Scientist: The target is an HD domain-containing protein from Bacillus: MTYLLTVYKKEIIKLLHFNKKMELLIKDETVQHSIRCAVLASKFGMYLGLSKKDLNNLIVGALLHDIGKFLLPKEVLYKKGRLSEDEFAIIKTHTINIPNVMVNDDVKDIIQQHHERLDGTGYPFSLMRKQIHPLAKIMSIIDVYDALSHKRSYKEAFTKEAVLKLMVAESDKQFDSGLLKGFISYLEKEGL

The starting minibinder is: MSFRYPPLDQAREYYDIYEGAFYIAYARMRGFGISEEISEYAYESLLEFLERMLREVERERRQ

Predicted structure:
């Protein structure tokens, strides 16, 4: 057995042990959502023909978009029942309570703007259509589609058909209608 | 209302969780043909972010 084969076996064993140890920790609904968003972002981003730079930024932004939630008090983040106005204001900060250590401005914009709405009623900055980063517009579609399509602690999953109907009703209010039509076409091509 | 960074051990746990989450996402992306170059750039960007985040948490806790 060569030295290189021995080194690769060590790395494989390390990865297998890491995966087993992390299995329970990765069951968290926020982490699973982030994983699914990153995978969906890579597939939809390729379908859209994004540049390598934009695809990289979208994938990283999708994986990290909710990372600011680990900075929140768990009693607010996982509260059962209705949030007070003050508690909801705390939840909203996950988009801006990230360290000033972002890799680049594009990824920062995806994380900060993925809850912005084209009609200016989103958060945290109440940006209008022209102010929202193009990749954040894509991220908002991916985020909402995944969140509505999967069971959460406070709701059951919608069918994919029901999710798309709800999202189409928000065309040019929350979502860019061209991007949303593109997303629906992508899902049809892939067999949903 | 103000809030504080989590305890350092919790922040380190989230570092491990998001690094693990990327390994899972990476395996799926490679399974459908995303290039290794794109995947490696995304991994390095994620690690840089997580490492800087931990340094900020450590600095805040010293204050």
């Amino acid at each position: 057995m060569t030295y290189l084969l021995t080194v690769y076996k060590k790395e494989i064993i390390k990865l297998l042990h890491f995966n087993k140890k992390m299995e329970l920790l990765i069951k968290d609904e926020t982490v699973q959502h982030s994983i699914r968003c990153a995978v969906l972002a890579s597939k939809f981003g390729m379908y859209l023909g994004l540049s390598k730079k934009d695809l990289n930024n979208l994938i990283v932004g999708a994986l990290l978009h909710d990372i600011g939630k680990f900075l929140l008090p768990k009693e607010v983040l996982y509260k059962k029942g209705r949030l007070s106005e003050d508690e909801f204001a705390i939840i909203k900060t996950h988009t801006i309570n990230i360290p000033n250590v972002m890799v680049n401005d594009d990824v920062k914009d995806i994380i900060q703007q993925h809850h912005e709405r084209l009609d200016g009623t989103g958060y945290p900055f109440s940006l209008m259509r022209k102010q929202i980063h193009p990749l954040a517009k894509i991220m908002s579609i991916i985020d909402v589609y995944d969140a509505l399509s999967h069971k959460r602690s406070y709701k059951e999953a919608f069918t994919k058909e029901a999710v798309l109907k709800l999202m189409v009703a928000e065309s040019d209010k929350q979502f860019d209608s061209g991007l949303l039509k593109g997303f629906i076409s992508y899902l049809e091509k892939e067999g949903l | 209302m103000s809030f504080r960074y989590p305890p350092l051990d919790q922040a380190r746990e989230y570092y491990d969780i998001y690094e693990g989450a990327f390994y899972i996402a990476y395996a799926r992306m490679r399974g459908f043909g995303i290039s290794e170059e794109i995947s490696e750039y995304a991994y390095e960007s994620l690690l840089e972010f997580l490492e800087r985040m931990l340094r900020e948490v450590e600095r805040e806790r010293r204050q």

Colleague: Every structure and effect on binding described here comes from computation, not experiment.

Scientist: The first trial changes the binder's M to R at position 53, in helix 2, where methionine rests on target P99. Would that make a poorer binder?

Colleague: Yes, it is predicted to be poorer, with no reliable placement on the target. A charge probably suits the nonpolar proline ring less well than methionine does.

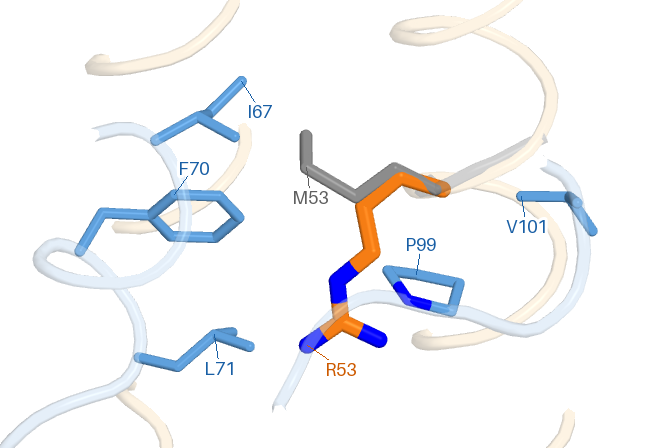
M to R at position 53, overlaid on the earlier pose, with the old side chain gray, the new one orange, and target residues including I67, P99 and V101 blue. Each close-up shows one of several predicted models, with close polar atoms joined by dashes; the text goes by what most predictions agree on, which may be fewer bonds.

Scientist: In binder helix 1, R28 lies against target V39. Does R to A at position 28 tend to improve or spoil binding?

Colleague: It tends to spoil predicted binding. The pose is uncertain, but alanine may be too short to cover the valine.

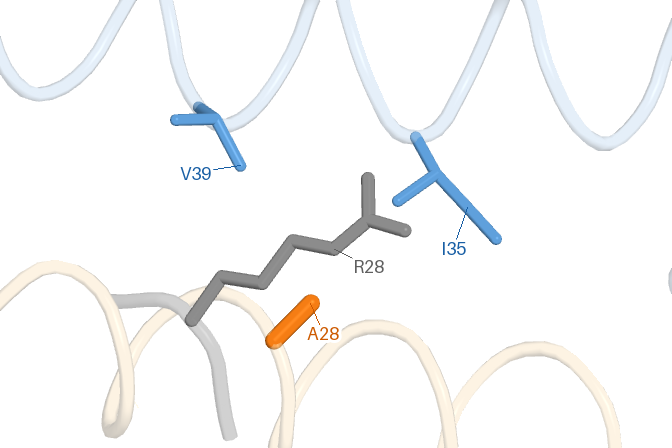
R to A at position 28, near target I35 and V39.

Scientist: Binder I38, in helix 2, touches target L55 and N56. Describe how I to T at position 38 compares with the running best.

Colleague: It is expected to bind about equally, so the starting design stays. Threonine only grazes target K52, L55, N56 and I59, suggesting that close packing here is dispensable.

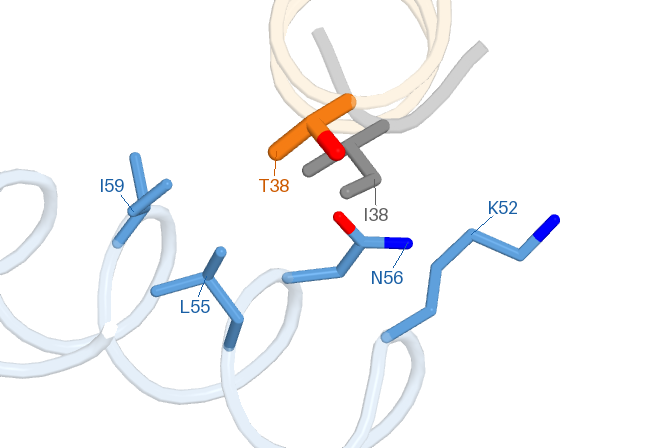
I to T at position 38, near target K52, L55, N56 and I59.

Scientist: Suppose the binder has Y to R at position 18, where the helix 1 tyrosine meets target I67. Would binding suffer?

Colleague: Yes, the predicted loss is large, and no dependable pose emerges. The likely cost is replacing an aromatic ring with a charge beside a hydrophobic surface.

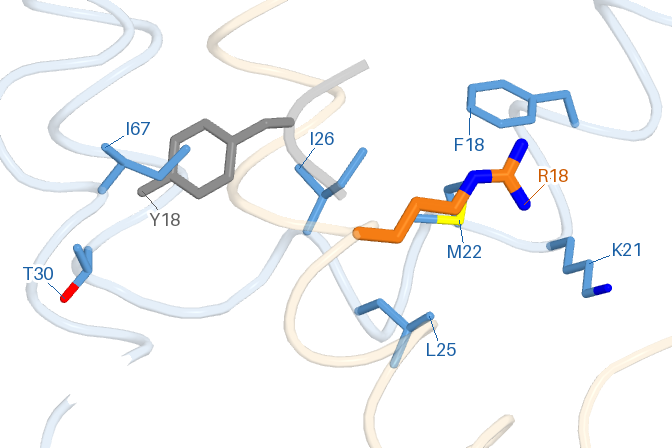
Y to R at position 18, overlaid on the earlier pose, with target residues including M22, L25 and I67.

Scientist: Binder F22 in helix 1 contacts target L63, and binder I38 contacts target L55 and N56. Do F to H at position 22 and I to V at position 38 together help or hurt?

Colleague: They hurt predicted binding and leave the placement unclear. Polar histidine may suit the leucine poorly, but this trial cannot separate the changes.

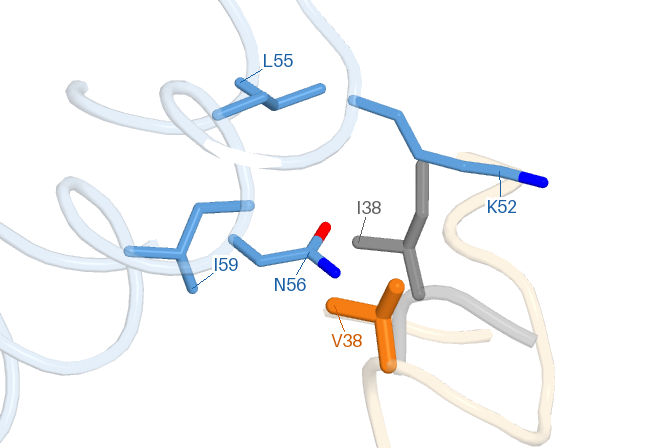
I to V at position 38, near target K52, L55, N56 and I59.

Scientist: Binder L50, in helix 2, just brushes target I67. How does L to D at position 50 compare with the running best?

Colleague: Modelled binding is far weaker, without a trustworthy pose. So slight a contact hardly explains that. Aspartate might bury a charge or unsettle the helix.

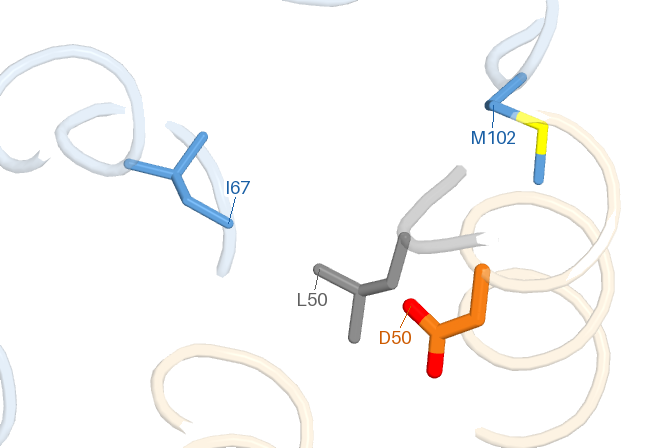
L to D at position 50, near target I67 and M102.

Scientist: In binder helix 1, D16 touches target M22 and Y23 touches target L15. With D to V at position 16 and Y to F at position 23, would the binder be poorer?

Colleague: Yes, by prediction, so the starting design remains the running best. Both changes remove polar groups, but with the structure uncertain, neither can be singled out.

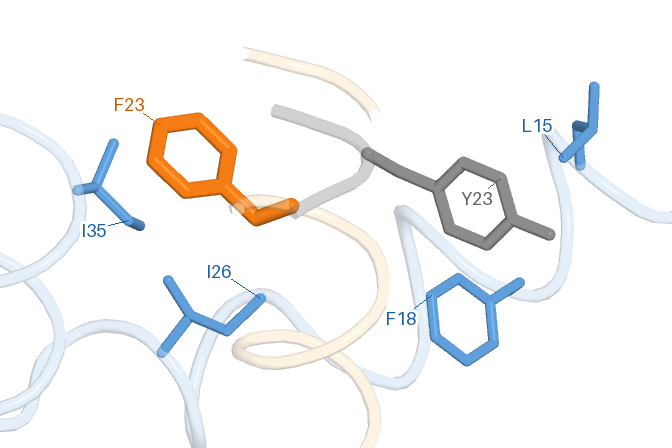
Y to F at position 23, overlaid on the earlier pose, near target L15, F18, I26 and I35.

Scientist: Binder F32, in helix 1, sits against target V39 and K43. Does F to E at position 32 improve or spoil binding?

Colleague: It improves predicted binding and is carried forward. Glutamate gives up the valine contact but stays against target K43, whose positive charge probably favors an acidic partner.

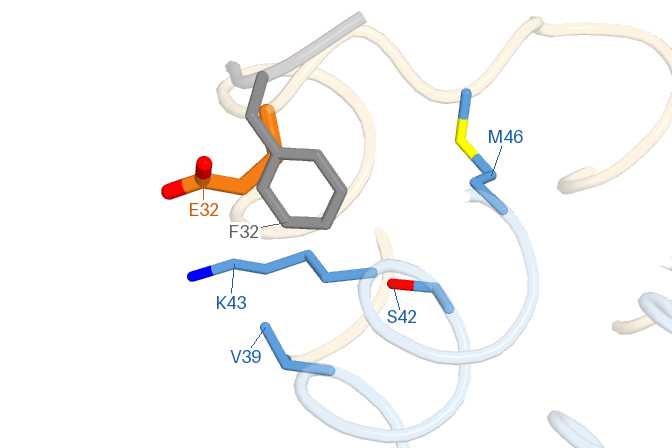
F to E at position 32, near target V39, S42, K43 and M46.

Scientist: Binder M29, in helix 1, nestles among target V39, S42 and I59. Describe binding with M to Y at position 29.

Colleague: It is predicted to be far weaker than for the running best. The placement is unresolved, though a rigid ring may not fit where flexible methionine does.

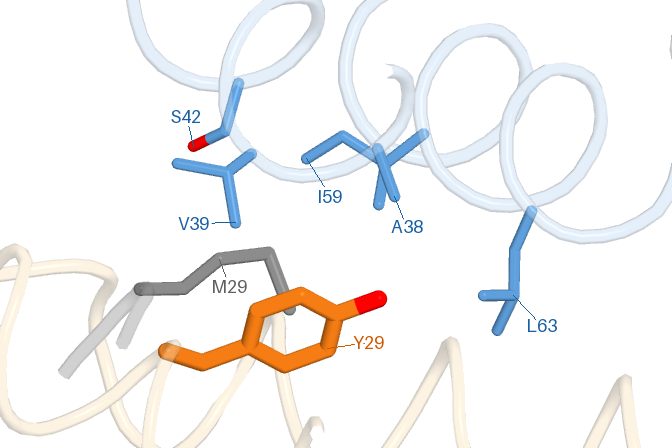
M to Y at position 29, with target residues including V39, S42 and I59.

Scientist: Suppose we take Y to V at position 14, where the binder's helix 1 tyrosine leans on target F70. Would it bind less well?

Colleague: No, it is predicted to bind far better, and becomes the running best. Valine touches both target I67 and F70, so a compact hydrophobic group may settle more snugly into this patch.

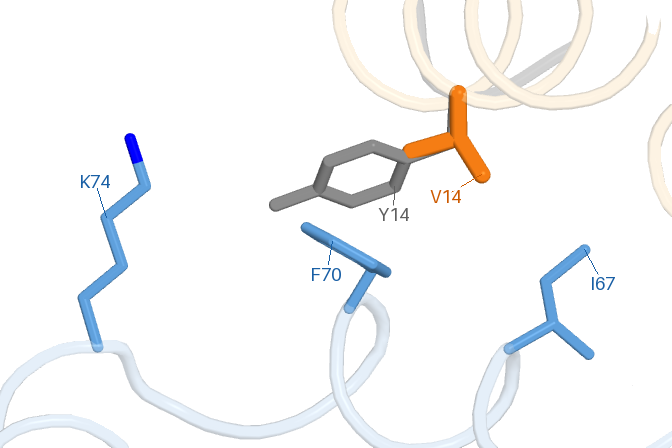
Y to V at position 14, near target I67, F70 and K74.

Scientist: Binder F22 meets target L63, while binder L46, in helix 2, meets target L63 and L64. Do F to A at position 22 and L to A at position 46 help or hurt?

Colleague: Together they help computed binding, and both are kept. Both alanines skim target L63, and A46 also skims target V60. Elsewhere, binder Y5 reaches target P99, binder A42 meets target I59, and binder E19 forms a salt bridge with target K21, while binder F49 loses target I67. Less bulk may let the helices reseat, though neither change earns the credit alone.

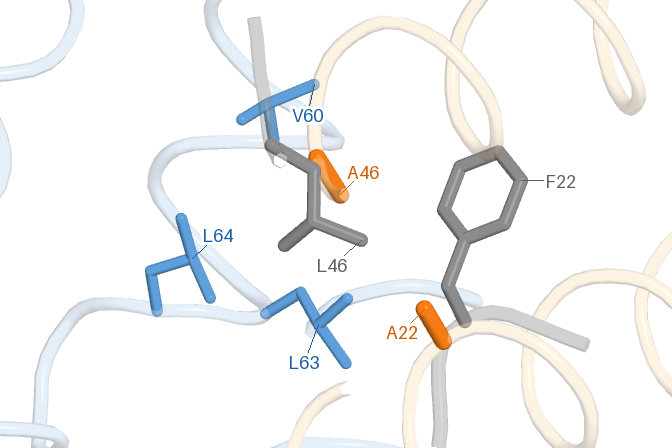
L to A at position 46 and F to A at position 22, near target V60, L63 and L64.

Scientist: Binder I38 now rests on target L55. How does I to V at position 38, alone, compare with the running best?

Colleague: Predicted binding is similar, so isoleucine stays. Valine still reaches target L55. That hints that histidine caused the earlier pair's loss, although the surrounding design now differs.

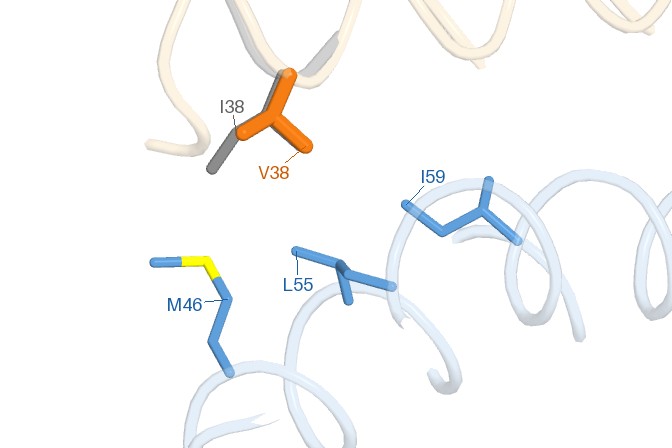
I to V at position 38, near target M46, L55 and I59.

Scientist: Binder Y41, in helix 2, lies along target K52 and N56. Would Y to K at position 41 make a poorer binder?

Colleague: No, it is modelled as about equally good, and is not kept. Lysine only brushes target N56, while binder R52 gains a salt bridge with target D105, perhaps offsetting the lost packing.

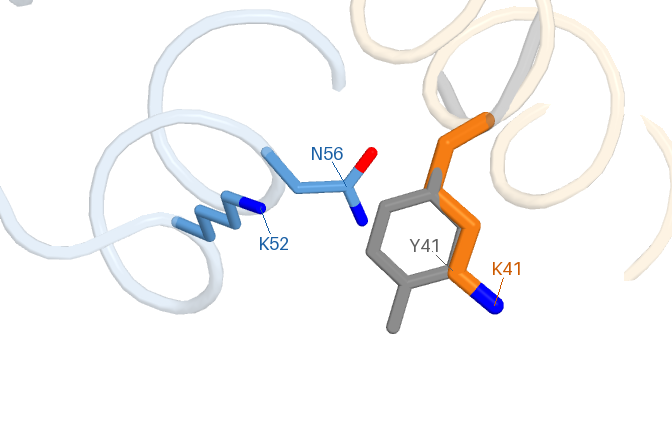
Y to K at position 41, near target K52 and N56.

Scientist: Binder A42, in helix 2, touches target I59 and makes a backbone hydrogen bond to target N56. Does A to G at position 42 improve or spoil binding?

Colleague: It spoils predicted binding badly. Glycine scarcely reaches target N56 and V60. Binder I34 gains target M46, but binder E13, V14 and I24 lose target K74, F70 and M22, respectively. Removing the methyl group may loosen both packing and helix, shifting the interface.

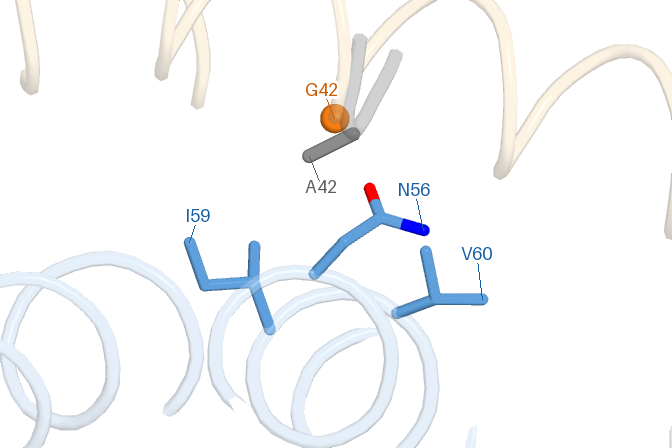
A to G at position 42, near target N56, I59 and V60.

Scientist: Binder F49, in helix 2, contacts target L64, V107 and I111. Describe how F to W at position 49 compares with the running best.

Colleague: Expected binding is much the same, so phenylalanine stays. Tryptophan instead meets target V60, M102, V103 and N104. Binder M1 gains target I96, and binder R4 and Q10 form hydrogen bonds with target N97 and L72, respectively. Binder Y5 and E19 lose target P99 and K21, so gains and losses may cancel.

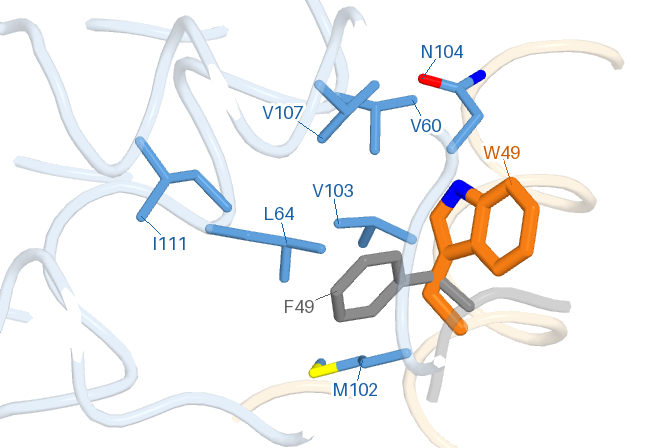
F to W at position 49, with target residues including V60, L64, M102 and V107.

Scientist: Binder E44, in helix 2, has no lasting target contact. Would E to R at position 44 weaken binding?

Colleague: No, the prediction is about level, and the change is dropped. Arginine also finds no steady partner, which probably explains the tolerance. Target K21 trades its salt bridge with binder E19 for contact with binder D16.

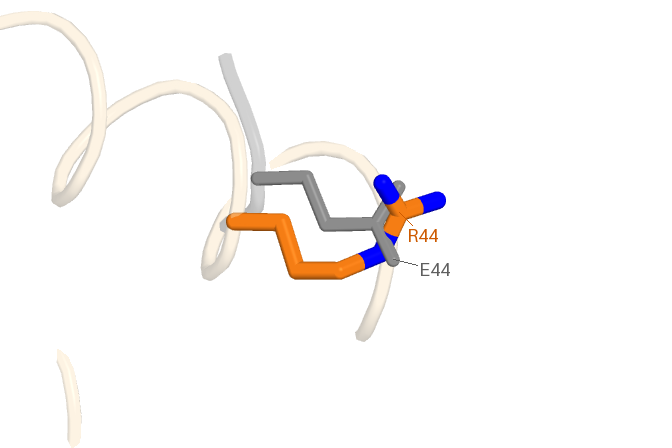
E to R at position 44, with no target residue close enough to show.

Scientist: Binder R52, in helix 2, touches target V103. Does R to V at position 52 help or hurt?

Colleague: It seems to do neither in the prediction, so arginine stays. Valine keeps that contact, suggesting the charge is unnecessary. Binder M1 gains target T93, while binder E13 loses its salt bridge with target K74.

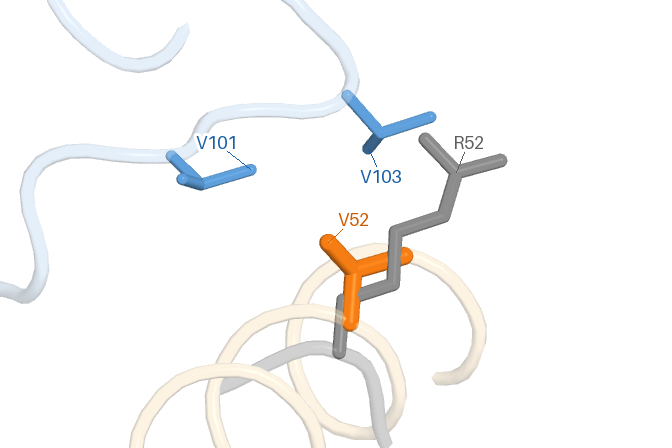
R to V at position 52, near target V101 and V103.

Scientist: Binder L50 now grazes target L64 and I67. How does L to M at position 50 compare with the running best?

Colleague: It is predicted to bind about as well, and is not adopted. Methionine sits more fully against both residues. Binder D16 gains target K21 and binder R52 gains target M102, while binder E19 loses its salt bridge. Given the aspartate result, nonpolar character may matter more here than extra contact.

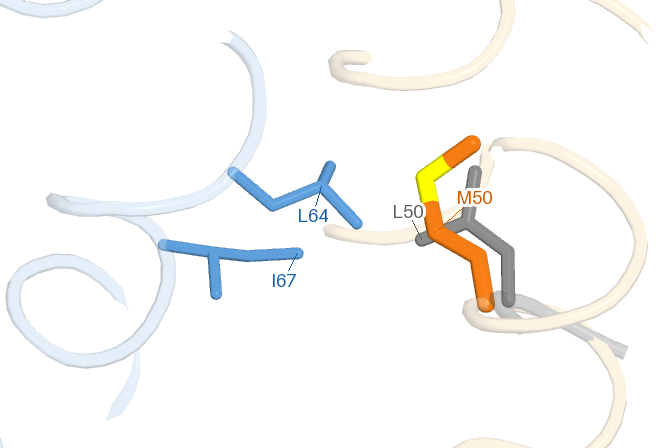
L to M at position 50, near target L64 and I67.

Scientist: Which design is best overall?

Colleague: The one combining Y to V at position 14, F to A at position 22, F to E at position 32 and L to A at position 46. It has a confidently modelled interface and far better predicted binding than the start: MSFRYPPLDQAREVYDIYEGAAYIAYARMRGEGISEEISEYAYESALEFLERMLREVERERRQ

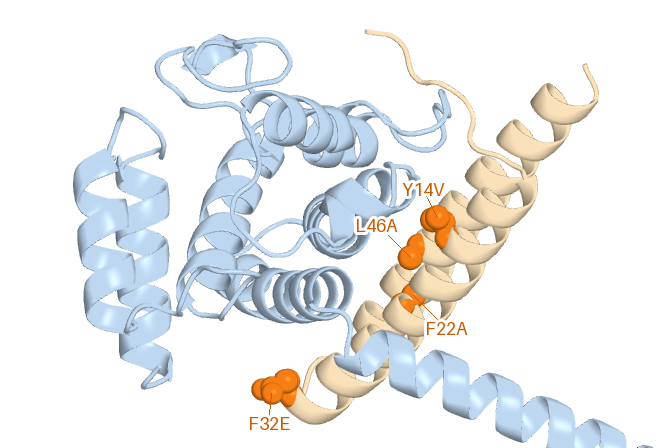
The whole final complex, with the target pale blue, the binder pale orange, and side chains that differ from the start as orange spheres.

Scientist: What does this target want from a binder?

Colleague: The predictions favor hydrophobic side chains sized to fit. Target I67 and F70 suit a compact valine at binder position 14 beside an aromatic Y18. Around target V39 and I59, the binder does well with long R28, flexible M29 and small A42. Alanines at binder positions 22 and 46 are favored as a pair near target L63. An acid suits position 32, where glutamate forms a salt bridge with target K43 in the final model.

Binder positions 38, 41, 44, 49 and 52 tolerate the single changes tried, and position 50 accepts leucine or methionine. The predictions argue against arginine at 18 or 53, aspartate at 50, a bulky tyrosine at 29, and trimming position 28 to alanine or 42 to glycine.